# Side-chain replacements in a minibinder against HU-alpha

The target is the DNA-binding protein HU-alpha.

Target sequence: MRKPELAAAIAEKADLTKEQANRVLNALLDEITGALNRKDSVTLVGFGTFLQRHRGARTGKNPQTGQPVKIKASNTVAFKPGKALRDAVN

Starting binder sequence: HNHLSPDMSREEKVRIWRSYASPELLKALKEAIEGLDEAFQGFASALAKYKAGEISEKEFKEAAQRFSEAMLRFNITMLRIRAEALRKMQ

In silico complex, binder last:
């Protein structure tokens, strides 16, 4: 389903014009983009969480040997639906 | 009859709405959640590549479009679930 069709469906059901629905969608996209740029996460209550976790480079420990190990920086992302929906998926 | 309380949390309302959803709607919900997760991962990756100069603005906007469509599809599915639940509660 294309974005115009989805925006029209939302506008009809939310009592918004197509232009209003598109503005809301773009604002949401901008908020998520800002969070990604800040290495942060966004929780939308009743919807879900756009998780992002940035871990800087660091020195860890090999649990078998105890010797130092350099761990590279990483960035992990996922969408996690709210708890009420999570059971339906998993 | 409406079994929802005005003071009920959004998470609790969603759980109740989900309990009335048909198997078809639950399958659509699962697919929408999986699609949103995948599209979010693609958008985060595309944003990083665009900032590094590795992809064009057009390619980045295409990833943003796919993410927006996934968000809309998830929201539309939730509206359908809510609507079905409200009809069955009457």
């Amino acid at each position: 389903m294309r974005k115009p069709e989805l925006a029209a469906a939302i506008a009809e059901k939310a009592d918004l014009t197509k232009e209003q629905a598109n503005r809301v969608l773009n604002a949401l996209l901008d908020e998520i983009t800002g969070a990604l740029n800040r290495k942060d996460s966004v929780t939308l209550v009743g919807f879900g969480t756009f998780l992002q976790r940035h871990r800087g480079a660091r020195t860890g420990k090999n649990p078998q040997t105890g010797q130092p190990v350099k761990i590279k920086a990483s960035n992990t992302v996922a969408f996690k639906p709210g708890k009420a929906l999570r059971d339906a998926v998993n | 009859h409406n079994h929802l309380s005005p003071d009920m949390s959004r998470e609790e309302k969603v759980r109740i709405w989900r309990s009335y959803a048909s198997p078809e709607l639950l399958k659509a919900l699962k697919e929408a959640i999986e699609g949103l997760d995948e599209a979010f991962q693609g958008f985060a990756s595309a944003l990083a590549k665009y900032k590094a100069g590795e992809i064009s603005e057009k390619e980045f906007k295409e990833a943003a479009q796919r993410f927006s469509e996934a968000m809309l599809r998830f929201n539309i599915t939730m509206l359908r679930i809510r609507a079905e639940a409200l009809r069955k509660m009457q």

Nothing here is measured: every structure and every effect on binding is a computed prediction.

## Design 1

Is replacing the binder's Asn75 with Phe likely to strengthen binding?

Prediction: Yes, by a large margin over the starting binder.

On helix 3, Asn75 only grazes the target's Ile10, whereas Phe packs against target Leu28 and Leu44. Binder Arg10, Val14 and Met78 also gain contact with target Phe47, as Arg10 leaves target Gly46. An aromatic ring probably suits this oily patch better than an amide, which needs hydrogen-bond partners when buried. This design becomes the reference, the best so far, on which further replacements are made and judged.

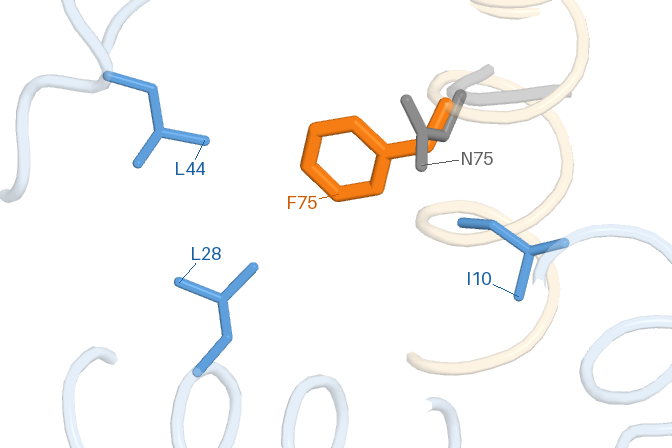
Asn75 to Phe, with the old side chain gray, the new one orange, and target Ile10, Leu28 and Leu44 blue. Dashes in these pictures mark polar contacts in a single prediction; the text goes by what most predictions agree on, which may be fewer bonds.

## Design 2

Will the target be bound less tightly after Phe74 to Leu and Leu79 to Thr, both on binder helix 3?

Prediction: Yes, less tightly.

Position 74 keeps target Phe47 but trades target Leu85 for Phe79, while position 79 shifts from target Lys13 to Ala14. Binder Arg10 and Val14 lose target Phe47. Both replacements remove nonpolar surface, which may loosen the packing, but their effects cannot be separated.

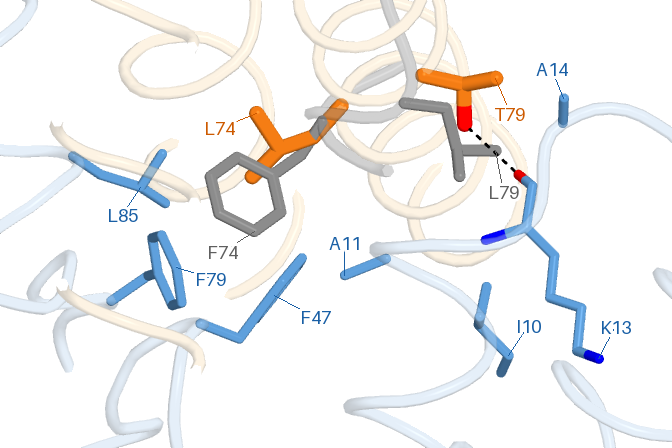
Phe74 to Leu and Leu79 to Thr, with target Lys13, Ala14, Phe47, Phe79 and Leu85.

## Design 3

Would Glu11 to Trp, on helix 1, compromise the binder's hold on the target?

Prediction: Yes, probably severely.

Glu11 brushes the target's Gly46, Lys83 and Ala84. Trp settles against Gly46, and binder Arg10 gains target Val45, but binder Val14 loses target Phe47. The bulky indole may disturb how the helix sits.

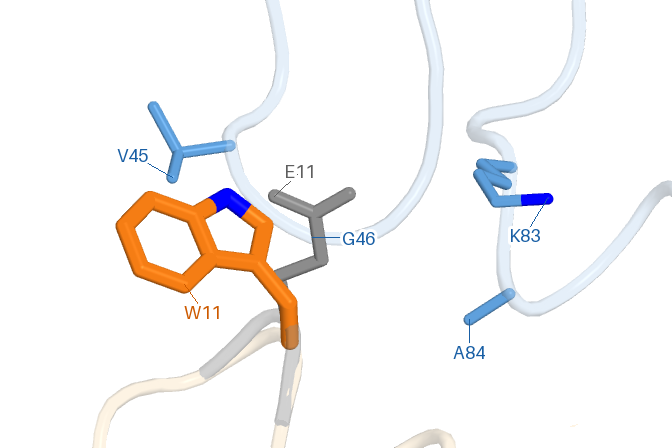
Glu11 to Trp, with target Val45, Gly46, Lys83 and Ala84.

## Design 4

Does Gln65 to Asp, on helix 3, reduce the binder's affinity?

Prediction: No, it leaves it about as it is.

Gln65 skims target Arg2, and Asp skims target Lys3. Elsewhere, binder Phe43 loses target Thr33. An acid could pair with these basic neighbours, but no salt bridge appears, and the replacement is not kept.

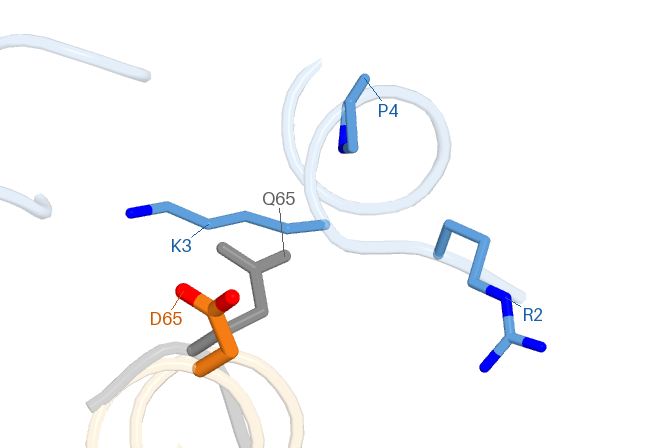
Gln65 to Asp, with target Arg2, Lys3 and Pro4.

## Design 5

Following Leu36 to Met, on binder helix 2, how does binding compare with the reference?

Prediction: It is comparable.

Both side chains lie against the target's Phe50 and Phe79. Flexible, nonpolar Met apparently covers these rings about as well as Leu does. The reference keeps Leu.

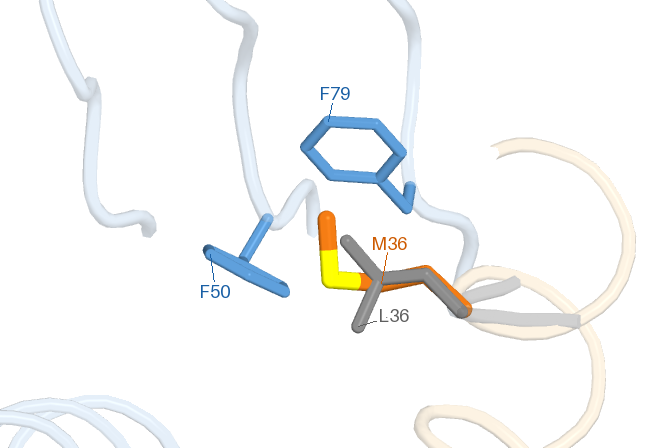
Binder Leu36 to Met, with target Phe50 and Phe79.

## Design 6

Is Met71 to Leu, on binder helix 3, likely to strengthen binding?

Prediction: No, it is probably neutral.

Either residue meets the target's Leu25, Leu28, Leu29 and Phe50, although binder Phe43 loses target Leu29 after the replacement. Similar hydrophobic volume seems sufficient here, and Met stays.

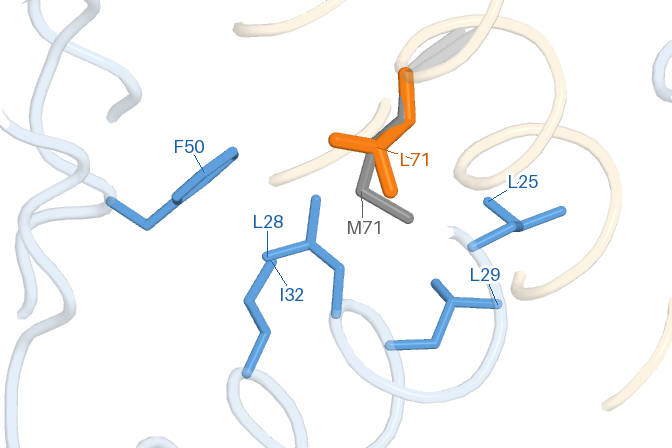
Met71 to Leu, with target Leu25, Leu28, Leu29 and Phe50.

## Design 7

Will the target be bound less tightly after Val14 to Asn on binder helix 1 and Gln41 to Met on helix 2?

Prediction: Yes, far less tightly.

In the reference, Val14 nestles among target Gly46, Phe47, Ala84 and Leu85, and Gln41 rests on target Val77. The variant cannot be placed reliably on the target, so its contacts are unknown. A polar amide in Val14's nonpolar surroundings is a plausible cause, though neither replacement is tested alone.

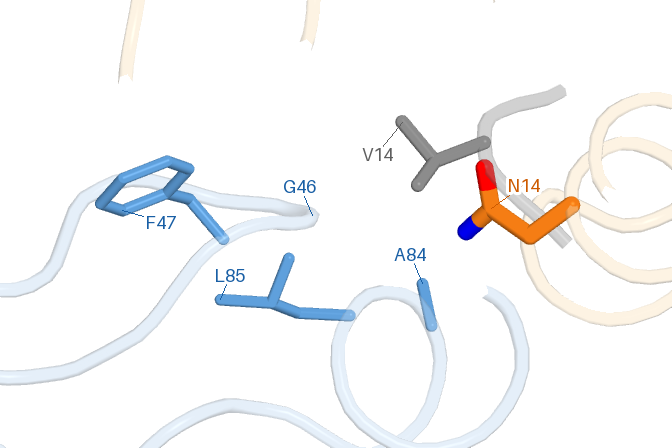
Val14 to Asn, with target Gly46, Phe47, Ala84 and Leu85.

## Design 8

Would Arg10 to Met and Arg18 to Leu, both on helix 1, compromise the binder's hold?

Prediction: Unlikely; the hold probably tightens.

Met10 keeps the arginine's contact with target Phe47 and adds target Val45. Position 18 moves from target Asp87 to Ala84, Leu85 and Ala88. Nearby packing rearranges: binder Leu29 and Ile33 take over target Leu85 from binder Val14 and Met78. Uncharged side chains probably suit this largely nonpolar surface better, though the credit belongs to the pair. Both are carried forward with Phe75 as the new reference.

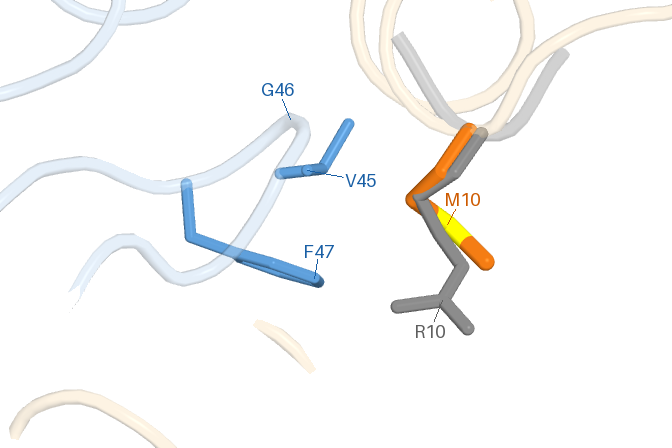
Arg10 to Met, with target Val45, Gly46 and Phe47.

## Design 9

Does Arg80 to Asp, on helix 3, reduce the binder's affinity?

Prediction: No, affinity stays about the same.

Arg80 has no lasting partner on the target, while Asp forms a salt bridge with target Lys13. Binder Phe75 and Ile76 also gain target Ile10 and Lys13, respectively. The ion pair may only repay the cost of stripping water from its charges. The reference is unchanged.

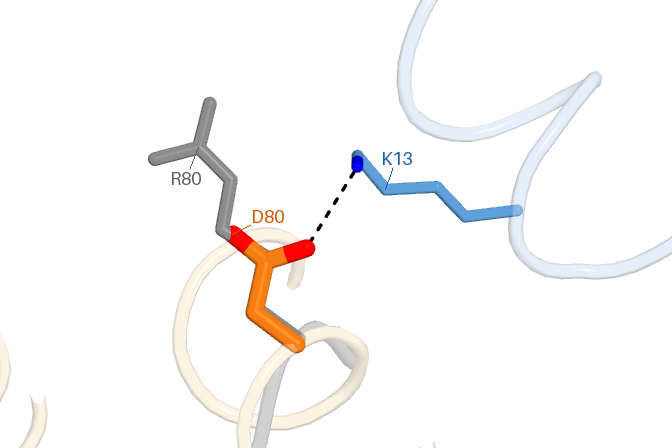
Arg80 to Asp, with target Lys13.

## Design 10

Following Gln65 to Asp and Leu72 to Ala, both on helix 3, how does the binder compare with the reference?

Prediction: It binds comparably.

Position 65 gives up packing on target Lys3 for a glancing contact with target Arg2. Shortening Leu72 loses target Lys3 and Ile10 but preserves target Leu6 and Leu25, and binder Met78 regains target Leu85. The lost contacts appear dispensable, unless the two effects cancel. Neither replacement is kept.

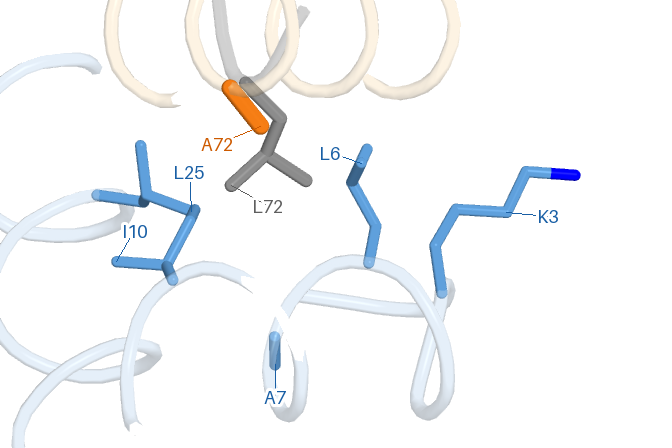
Leu72 to Ala, with target Lys3, Leu6, Ile10 and Leu25.

## Design 11

Is the binder's Leu72 to Ala, on its own, likely to strengthen binding?

Prediction: No, it is probably neutral.

Ala again holds on to target Leu6 and Leu25 while releasing Lys3 and Ile10, and binder Met71 gains target Phe50. With the replacement isolated, we can infer that Leu's extra reach adds little overall, and that design 10 hides no large cancellation.

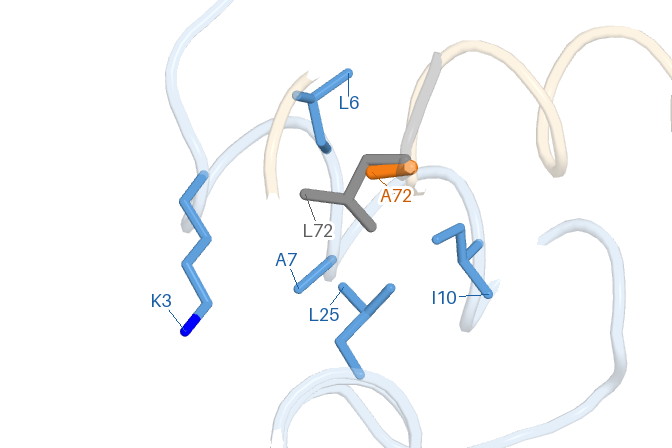
Leu72 to Ala, with target Lys3, Leu6, Ala7, Ile10 and Leu25.

## Design 12

Will the target be bound less tightly after Phe43 to Ile, on binder helix 2?

Prediction: Yes, less tightly.

The ring spans the target's Leu29, Thr33 and Leu36, but Ile reaches only the last of these. Binder Leu47 also loses target Thr33. Since both side chains are hydrophobic, reach and shape probably make the difference.

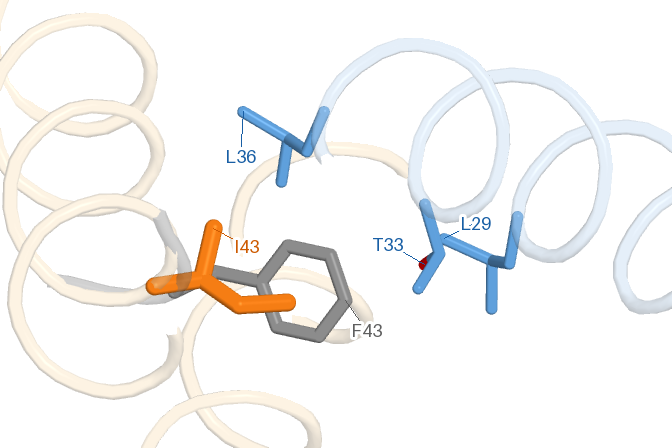
Phe43 to Ile, with target Leu29, Thr33 and Leu36.

## Design 13

Would Arg15 to Gln on helix 1 and Ala44 to Leu on helix 2 compromise the binder's hold?

Prediction: Yes, probably by a large margin.

Arg15 packs against target Ala84 and forms a salt bridge with target Asp87; Gln loses the bridge and merely brushes Ala84. Leu44 adds target Gln52 to alanine's contacts with target Leu36 and Val77. However, binder Phe40 loses target Ile32, and binder Leu47 loses target Thr33 and Leu36. Crowding at 44, the missing charge at 15, or both could be responsible.

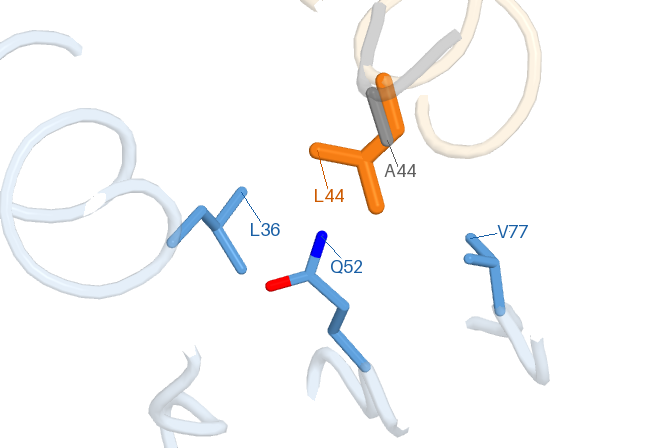
Ala44 to Leu, with target Leu36, Gln52 and Val77.

## Design 14

Do Ser68 to Ile and Leu72 to Ala, both on helix 3, reduce the binder's affinity?

Prediction: No, they leave it much as it is.

Ser68 hardly reaches target Lys3 and Leu29, whereas Ile packs against both and against target Leu25. Ala72 again keeps only target Leu6 and Leu25. Because Ala72 alone is predicted to be neutral, the added packing at 68 seems worth little. The reference stands.

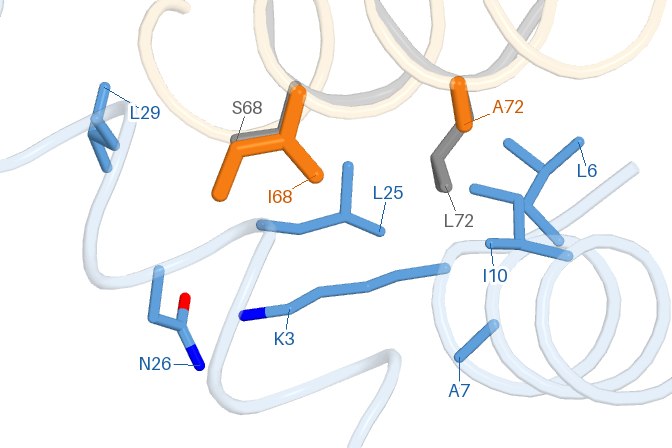
Ser68 to Ile and Leu72 to Ala, with target Lys3, Leu6, Ile10, Leu25 and Leu29.

## Design 15

Following Gln65 to Asp alone, how does the binder compare with the reference that now carries Met10 and Leu18?

Prediction: It binds comparably.

Packing against target Lys3 fades to a light touch, while binder Met71 gains target Phe50. Together with designs 4 and 10, this suggests little preference between amide and acid at position 65.

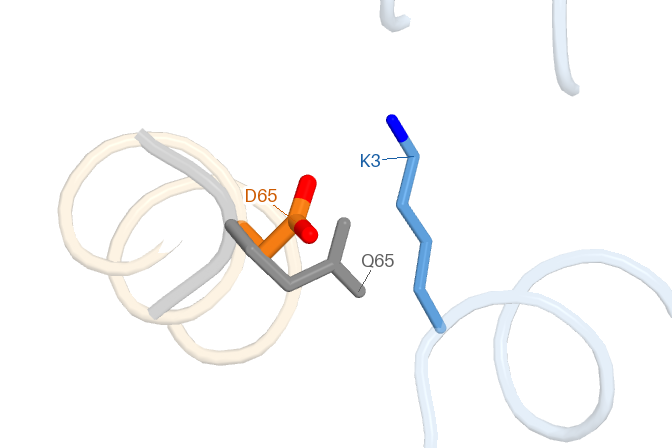
Gln65 to Asp, with target Lys3.

## Design 16

Are Phe40 to Ile on binder helix 2 and Met78 to Leu on helix 3 likely to strengthen binding?

Prediction: No, they probably weaken it greatly.

Phe40 sits among target Ile32, Leu36, Phe50, Val77, Ala78 and Phe79, of which Ile retains only Phe50, Val77 and Ala78. Position 78 of the binder meets target Phe47 either way. Binder Gln41 and Leu79 also lose target Val77 and Ile10, respectively. An underfilled pocket at 40 is a likely explanation, but Leu78 may contribute.

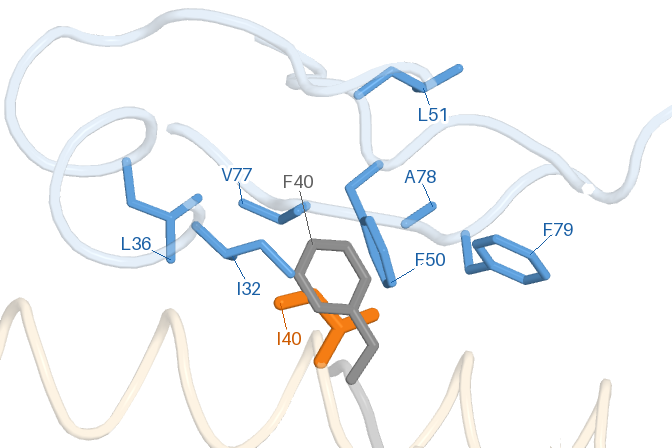
Phe40 to Ile, with target Ile32, Leu36, Phe50, Val77, Ala78 and Phe79.

## Design 17

Will the target be bound less tightly after Ala44 to Ile, on binder helix 2?

Prediction: Yes, less tightly.

Like Leu in design 13, Ile keeps target Leu36 and Val77 and adds Gln52. Its neighbours again shift: despite some new contacts, binder Phe40, Phe43 and Leu47 lose target Ile32, Leu29 and Thr33, respectively. Bulk at 44 probably wedges this stretch of the binder away from the target's helix.

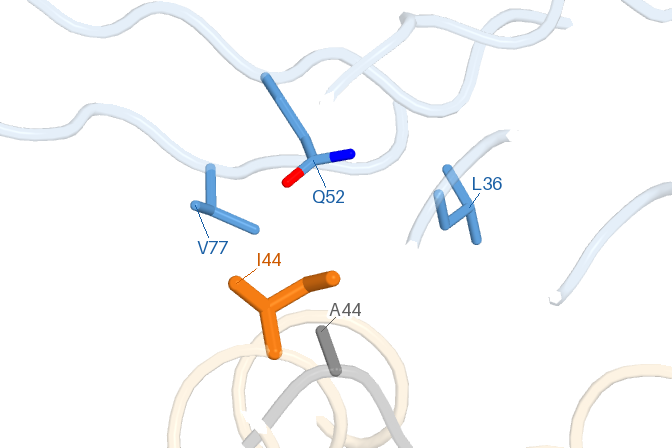
Ala44 to Ile, with target Leu36, Gln52 and Val77.

## Design 18

Would Arg15 to Ile on helix 1 and Phe40 to Ile on helix 2 compromise the binder's hold?

Prediction: Yes, the hold probably loosens.

Ile15 loses the salt bridge to target Asp87 and only grazes target Ala84. Ile40 again falls short of target Ile32, Leu36 and Phe79, and binder Ala44 loses target Leu36. Either replacement could account for the decline, since neither position is ever changed alone.

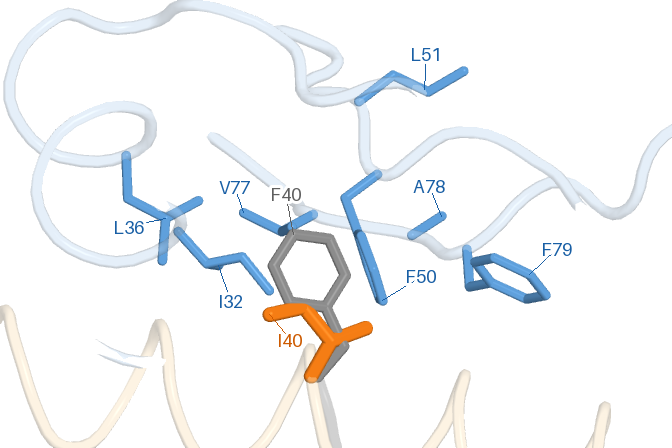
Phe40 to Ile, with target Ile32, Leu36, Phe50, Leu51 and Phe79.

## What this target asks of a binder

The best overall is design 8, which carries Asn75 to Phe, Arg10 to Met and Arg18 to Leu and is predicted to bind far better than the starting binder.

Final sequence: HNHLSPDMSMEEKVRIWLSYASPELLKALKEAIEGLDEAFQGFASALAKYKAGEISEKEFKEAAQRFSEAMLRFFITMLRIRAEALRKMQ

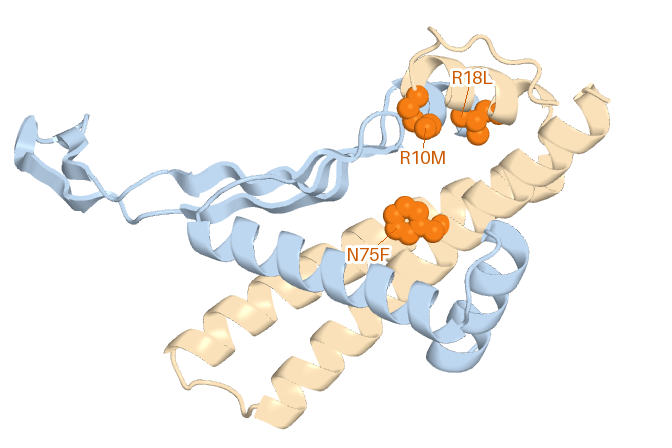
The final complex, with the target pale blue, the binder pale orange, and side chains that differ from the start as orange spheres.

The predictions favor a broad hydrophobic face spread over all three binder helices. Single replacements support Phe75 against target Leu28 and Leu44, Phe43 across target Leu29, Thr33 and Leu36, and a small Ala at 44. Paired replacements suggest, less certainly, keeping the binder's aromatic Phe40 and Phe74, its nonpolar Met10, Val14, Leu18 and Leu79, and Arg15 opposite target Asp87.

Predicted binding tolerates exchanging Leu and Met at binder positions 36 and 71, as well as the replacements tried at 65, 68, 72 and 80, so an added contact or salt bridge need not bring a gain. The predictions favor avoiding Trp at 11, bulky residues at 44, polar amides facing the oily patches, and smaller aliphatic side chains in place of the rings at 40, 43 and 74.